The target is small ribosomal subunit protein uS11 from Candidatus Hepatoplasma crinochetorum: MAQAKKVTKRKKVKKNIPSAIANIHSTFNNTIITITDAKGDTICWSSAGAIGFKGAKKSTPYAAQLVAQAVTKSAIDNGVKTISIRIKGVGPGKDSALRQFQASNIEVSDIKNVTPIPHNGVKKPKKFRRR

The starting binder is an antibody Fv: VH: QVQLVQSGAEVKKPGSSVKVSCKASGYNFNFKATHWVRQAPGQGLEWIGYIVPIISYTEYNQKFKDKATITADESTNTAYMELSSLRSEDTAVYYCARLDEAFDYWGQGTLVTVSS VL: DIQMTQSPSTLSASVGDRVTITCSASSSINENHWYQQKPGKAPKLLIYTVSNLQSGVPARFSGSGSGTEFTLTISSLQPDDFATYYCHQDDEEPWTFGQGTKVEVK

Backbone model:
Amino acid sequence: MAQAKKVTKRKKVKKNIPSAIANIHSTFNNTIITITDAKGDTICWSSAGAIGFKGAKKSTPYAAQLVAQAVTKSAIDNGVKTISIRIKGVGPGKDSALRQFQASNIEVSDIKNVTPIPHNGVKKPKKFRRR
Amino acid sequence: QVQLVQSGAEVKKPGSSVKVSCKASGYNFNFKATHWVRQAPGQGLEWIGYIVPIISYTEYNQKFKDKATITADESTNTAYMELSSLRSEDTAVYYCARLDEAFDYWGQGTLVTVSS
Amino acid sequence: DIQMTQSPSTLSASVGDRVTITCSASSSINENHWYQQKPGKAPKLLIYTVSNLQSGVPARFSGSGSGTEFTLTISSLQPDDFATYYCHQDDEEPWTFGQGTKVEVK
């Protein structure tokens, strides 16, 4: 076919990624959620700050709920059917984000808390360990 | 490469409405809040509200809750603000701005003039 | 509502002067930003979150402060710096700006 004229338009990227991983990172100041494929490549992400919340509103459960809603819509638009959830951190938004995923039109296959646990849990910084 | 391009100046009669557009390019418009800020002639800046397009989430300065309606079209990367029941004190330049840490990119502004 | 009050409202200065503009918040805030605006143009971000210099902004601009008192400083005023400057808080809605400080030729 002869080269069609150059009408450049921006296309939204559509992916068909039936299974993805939702990484919830919740701190006292913010909630960040990243959706990745199985290889760890980012499909989409958002945060309470990226949504537009500032100050004390960023650390609210409601802000975290909206972050989860935003990335869920994008994941579904990319063909995601099932997610595995990884939760990291101790912030107040983690439970709201989790509940939003579970209430959404997307299947949750498992949930893991991946917050790092200190070595041996009870060790003190000193030359002897007792336990 | 981040750019916000607004619609052109408008002259309106009192009691009418106007819809200002703000077309974004060079970034992920759907995941970023787009804010609206106005500046009356010779005056300072006044925050109106914002939208997060992907979830259609809006917040308004209470002063403008009954004046402004903010919407977005994800497919065209365009935010809109409609001002209703226009009065002469609504005469201003209206800006759209992207929020990152602060308002790091602004549209060129749209002058709305309300006069009999 | 958090009121932002700038001082001075107008400042006459010469090229090479050290210029200081202050912004006082009616209650304590953590989020303070500074914008420059020239006639007929949109505002331009200079400083975000009190003291962080925006990319592409000359190093002669700096910000400082905490609590209720914030300062924009231009260490050596240049011809391009004659403009109006606004402080801004986005810590509590409604987000508010100072009334502006016009820096003009002496």

Numbering runs sequentially along each chain. Binder residues are marked heavy or light, and all others are the target's. Every structure and binding outcome here comes from computation rather than experiment.

The site spans a strand around Ser46, a stretch from Ala50 to Lys57, and a helical face from Tyr62 to Ser74. Heavy Phe31, Ile54, Ile55 and Tyr57 lie along that face. Heavy Leu99 and light Asp90 and Trp95 surround Lys54, while heavy Glu59 and light Glu93 pair with Lys57.

Judge the heavy N30R/K32R/Y57Q variant: does predicted binding drop? Yes, steeply. In CDR-H2, heavy Gln57 hydrogen-bonds to Tyr62 and still meets Leu66, but loses the tyrosine's contact with Phe53. In CDR-H1, heavy Arg30 gains a salt bridge to Asp77 but sits near the like-charged Lys73, and heavy Arg32 only grazes Ala50. The lost ring and the repulsion are both plausible costs.

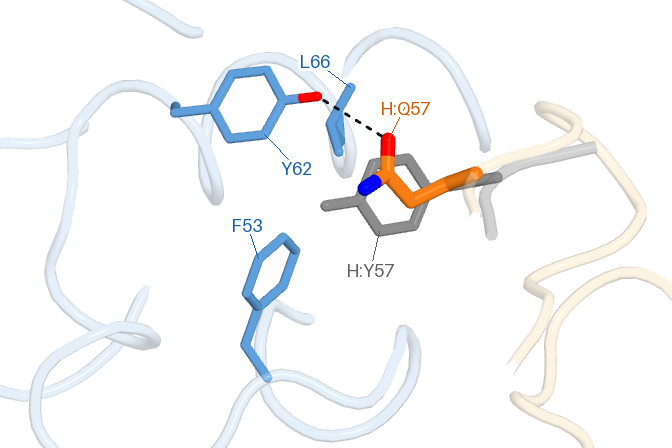
Heavy Y57Q beside Phe53, Tyr62 and Leu66, with the old side chain gray, the new one orange and the target blue. Here and below, any dashes link polar atoms that lie close in one sampled model; the text follows the consensus of the predictions, so the two can differ.

Does heavy I55V/L99I gain or lose predicted affinity? It gains, becoming the best design so far. Heavy Val55 still covers Leu66, Gln69 and Ala70, and heavy Ile99, in CDR-H3, keeps Lys54 while leaving Gly52. New hydrogen bonds join heavy Lys32 to Ala50, heavy Ala33 to Ile51 and heavy Tyr57 to Lys57, suggesting that the loops settle more snugly.

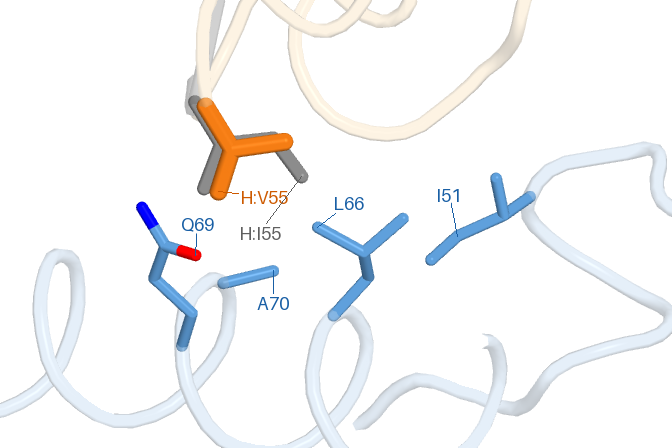
Heavy I55V with Ile51, Leu66, Gln69 and Ala70.

Does heavy F31V/I99Y with light D90N hurt or help predicted binding? It hurts badly, leaving no reliable model of the complex. The replacements shrink the ring lying against Ser46, Ala70 and Ser74, add bulk beside Lys54, and neutralize that lysine's salt-bridge partner. Their effects cannot be separated.

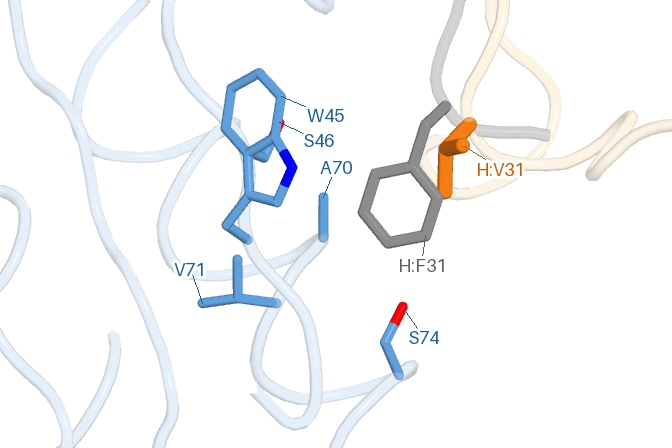
Heavy F31V with Trp45, Ser46, Ala70, Val71 and Ser74.

Would you expect heavy K32E/I54A with light E93W to bind more tightly or more loosely than the best design so far? Far more loosely, by prediction, and its placement is uncertain. Heavy position 32 reverses charge beside Ala50, heavy Ala54 offers little to cover Ala70 and Lys73, and light Trp93 cannot form a salt bridge with Lys57.

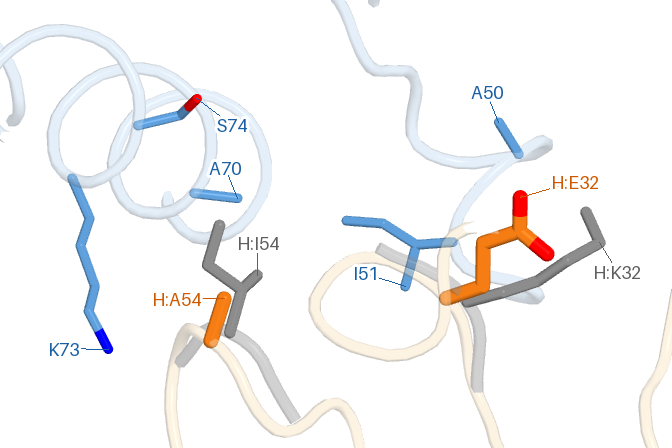
Heavy I54A and K32E laid onto the earlier design's pose, near Ala50, Ile51, Ala70 and Lys73.

Consider heavy Y50Q with light D90Q: does modelled binding fall? Yes, it falls. Heavy Tyr50 had hydrogen-bonded to Lys57, whereas glutamine makes no lasting contact. Light Gln90, in CDR-L3, gives up the salt bridge and merely brushes Lys54. Other hydrogen bonds to both lysines vanish too, so the grip on this loop seems to slacken.

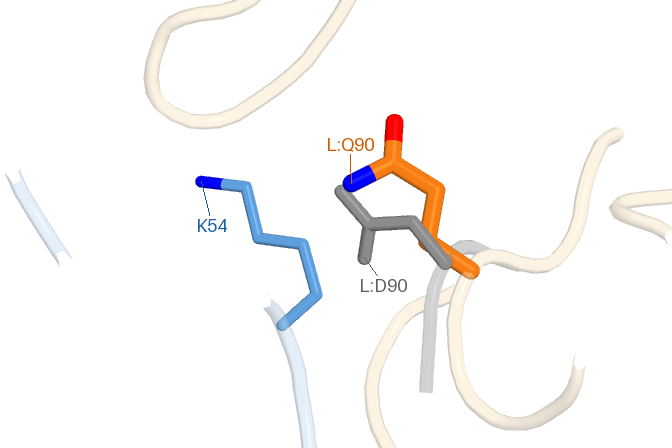
Light D90Q beside Lys54.

Tell me, does heavy I99F with light E93F gain or lose predicted affinity? It loses heavily, with no dependable binding position. A ring may crowd the space beside Lys54, as tyrosine may have done earlier, but Lys57 also loses an acidic partner again.

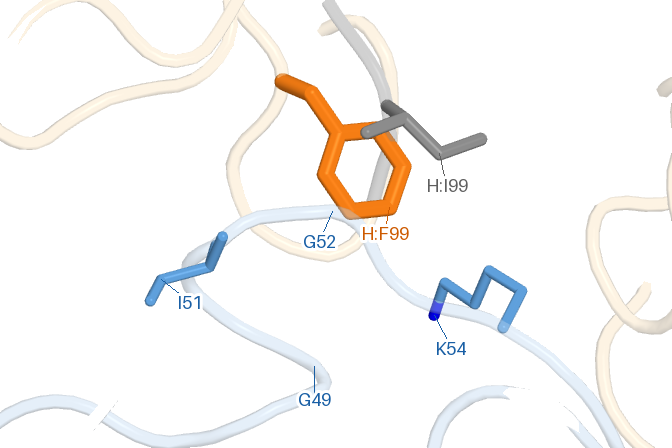
Heavy I99F with Gly49, Ile51, Gly52 and Lys54.

Is heavy A33S/V55T expected to hurt or help binding? It hurts. Heavy Ser33 adds a hydrogen bond to the Ile51 backbone, but heavy Thr55 loses Ala70, and heavy Ile54 loses its backbone bond to Lys73. Threonine has valine's shape, so its hydroxyl may be unwelcome on this largely nonpolar patch.

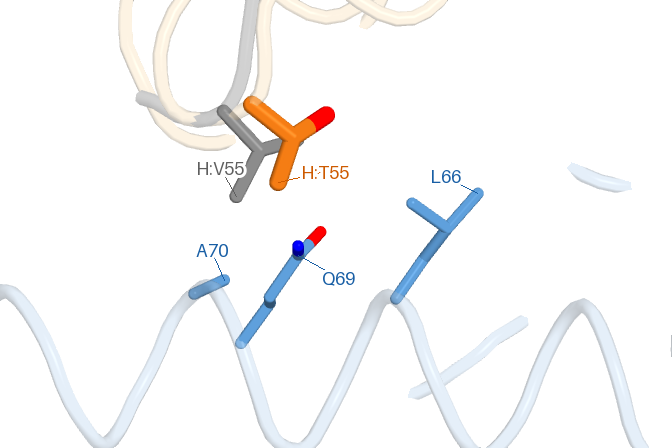
Heavy V55T against Leu66, Gln69 and Ala70.

Would heavy K32R with light D90T bind more tightly or more loosely? More tightly, the model says, and both replacements carry forward. Heavy Arg32 loses the hydrogen bond to Ala50, and light Thr90 touches Lys54 without a salt bridge. However, light Glu31 now bonds to the Gly55 backbone, and light Asp91 pairs backbone to backbone with Ala56. Closer fit along the loop may outweigh the lost charge pair.

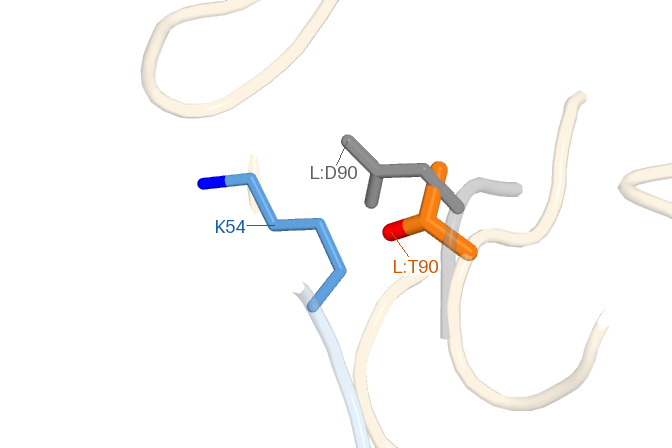
Light D90T beside Lys54.

Now judge heavy V52L/I54V/V55I: does predicted binding drop? Yes, sharply. Heavy Leu52 still meets Ile51, heavy Val54 keeps Ala70 and Lys73, and heavy Ile55 reaches Leu66. Yet heavy Phe31 loses Ser46, heavy Ala33 loses Ile51 and heavy Tyr50 loses Phe53. Conservative changes made together can apparently displace their neighbors.

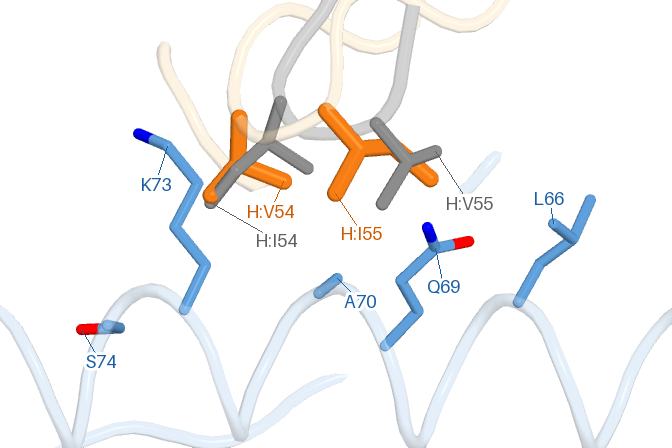
Heavy V55I and I54V along Leu66, Gln69, Ala70, Lys73 and Ser74.

Does heavy I54E with light T90E gain or lose computed affinity? It loses a great deal, and no trustworthy complex emerges. Acids near Lys73 and Lys54 look attractive, but the outgoing residues lay against those lysines without needing a charge. Burying a carboxylate beside Ala70 could be costly.

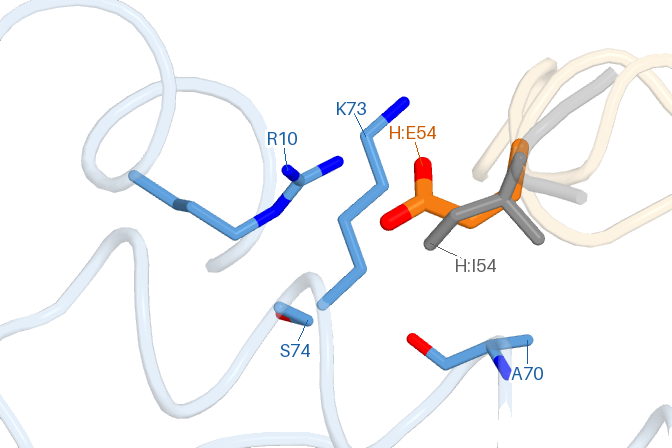
Heavy I54E with Arg10, Ala70, Lys73 and Ser74.

Say whether heavy R32M with light D91F hurts or helps. It hurts predicted binding greatly. Heavy Met32 skims Ala50 and Ile51 as arginine did, while light Phe91 keeps the backbone bond to Ala56 and adds contact with Gly55. These contacts do not explain the loss.

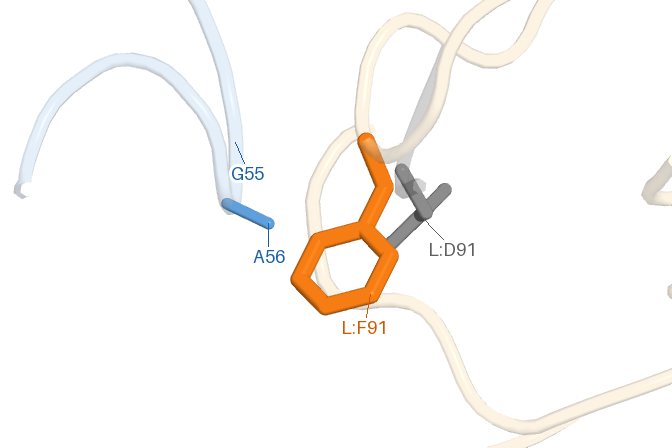
Light D91F beside Gly55 and Ala56.

Would you expect heavy Y50F/Y57L to bind more tightly or more loosely? Much more loosely, in a prediction that cannot place it with confidence. Both tyrosines had touched Phe53 and hydrogen-bonded to Lys57. Neither replacement has a hydroxyl, and leucine also lacks the ring that lay against Tyr62 and Leu66, so hydrophobicity alone seems insufficient.

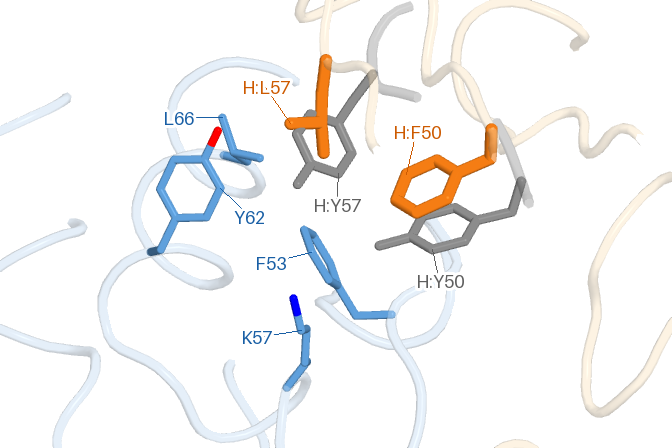
Heavy Y57L and Y50F with Phe53, Lys57, Tyr62 and Leu66.

Take heavy G26Q/Y50K with light T90E: does modelled binding decline? Yes, severely. Heavy position 26 stays clear of the target, and light Glu90 forms a salt bridge with Lys54. Heavy Lys50 bonds to the Gly52 backbone but abandons Phe53 and Lys57. Heavy Tyr57 and Glu59 lose their bonds to Lys57 too, perhaps because the added positive charge repels it.

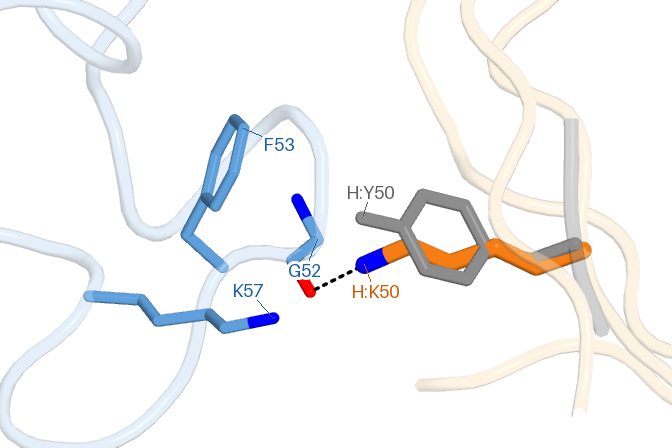
Heavy Y50K near Gly52, Phe53 and Lys57.

Does heavy R32K/Y57H with light T90D gain or lose predicted affinity? It loses substantially. Heavy Lys32 makes only glancing contact, and light Asp90 restores the Lys54 salt bridge. Heavy His57 holds Tyr62 and Leu66 but misses Phe53 and Lys57, as heavy Tyr50 now does too. Since the other two replacements restore residues that served earlier, histidine is the likeliest cause.

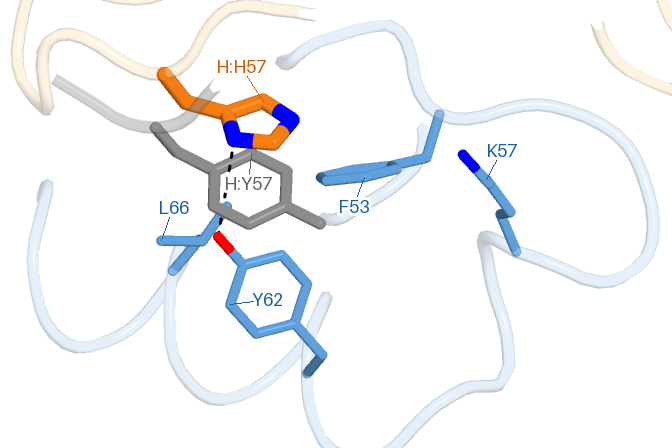
Heavy Y57H with Phe53, Lys57, Tyr62 and Leu66.

Does heavy I54L/R98H hurt or help computed binding? It hurts badly, and the binder's position becomes doubtful. Leucine branches differently from isoleucine and may fit Ala70 and Lys73 less well. Heavy Arg98 has no stable target contact, but could support CDR-H3 from its base.

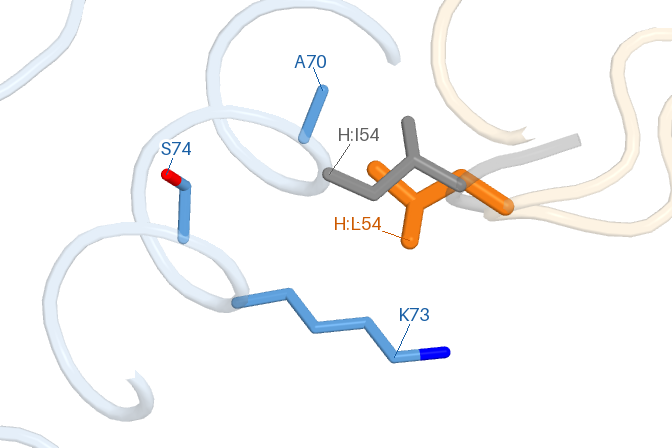
Heavy I54L against Ala70, Lys73 and Ser74.

Would you kindly tell me whether heavy I54Y with light D91T binds more tightly or more loosely? Far more loosely is the prediction, without a credible docking. Tyrosine may be too bulky against the helix at Ala70. Light Asp91 bonded to Ala56 through its backbone, though its side chain could still matter indirectly.

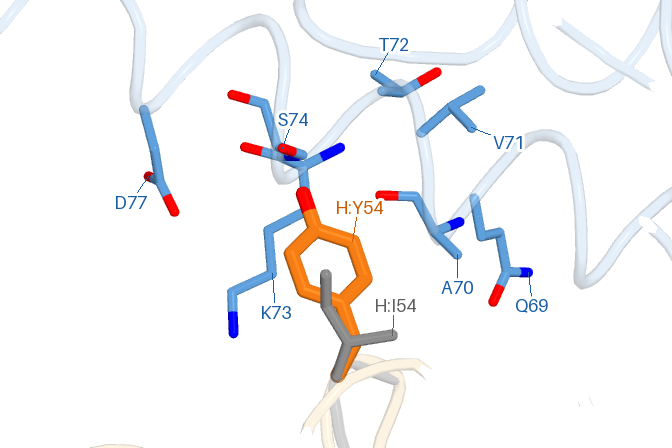
Heavy I54Y laid onto the earlier design's pose, near Gln69, Ala70, Lys73 and Ser74.

Judge heavy V55I with light Y48F/Q54E: does predicted binding drop? No, it climbs, and all three replacements are kept. Heavy Ile55 reaches Leu66, which valine had by now left, while heavy Ile54 trades its backbone bond to Lys73 for contact with Ser74. The light replacements, in the framework and CDR-L2, make no persistent target contact. Fuller coverage of the helix may help, but the credit cannot be divided.

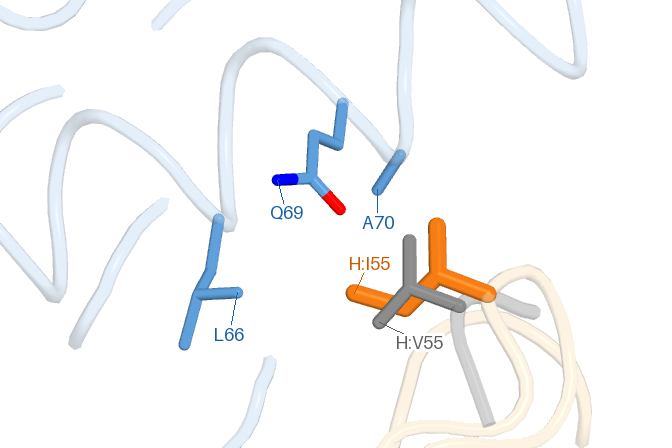
Heavy V55I against Leu66, Gln69 and Ala70.

This variant is the best overall, with a confidently modelled interface and predicted binding far above the start. It carries heavy K32R/L99I and light Y48F/Q54E/D90T, with heavy position 55 back at isoleucine.

Its sequence is: VH: QVQLVQSGAEVKKPGSSVKVSCKASGYNFNFRATHWVRQAPGQGLEWIGYIVPIISYTEYNQKFKDKATITADESTNTAYMELSSLRSEDTAVYYCARIDEAFDYWGQGTLVTVSS VL: DIQMTQSPSTLSASVGDRVTITCSASSSINENHWYQQKPGKAPKLLIFTVSNLESGVPARFSGSGSGTEFTLTISSLQPDDFATYYCHQTDEEPWTFGQGTKVEVK

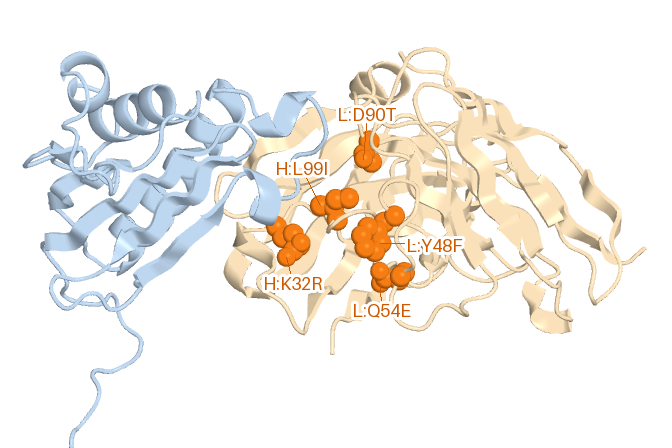
The final complex, target pale blue and binder pale orange, with side chains that differ from the start as orange spheres.

What does this target want? Along its helix, the predictions favor a ring at heavy 31, isoleucine at heavy 54, and isoleucine or valine at heavy 55. They favor tyrosines at heavy 50 and 57, whose rings meet Phe53 and whose hydroxyls can reach Lys57. Acids at heavy 59 and light 93 pair with Lys57, and framework heavy Glu74 pairs with Lys73. Around Lys54, the favored arrangement is heavy Ile99, light Trp95 and a compact light Thr90, with hydrogen bonds to the target backbone at Ile51, Gly55 and Ala56.

Since every variant combines replacements, the cautions are inferences. The predictions disfavor rings at heavy 99 or light 91 and 93, polar side chains at heavy 54 or 55, and loss of either tyrosine. Even on this lysine-rich surface, they favor preserving close fit over adding a salt bridge.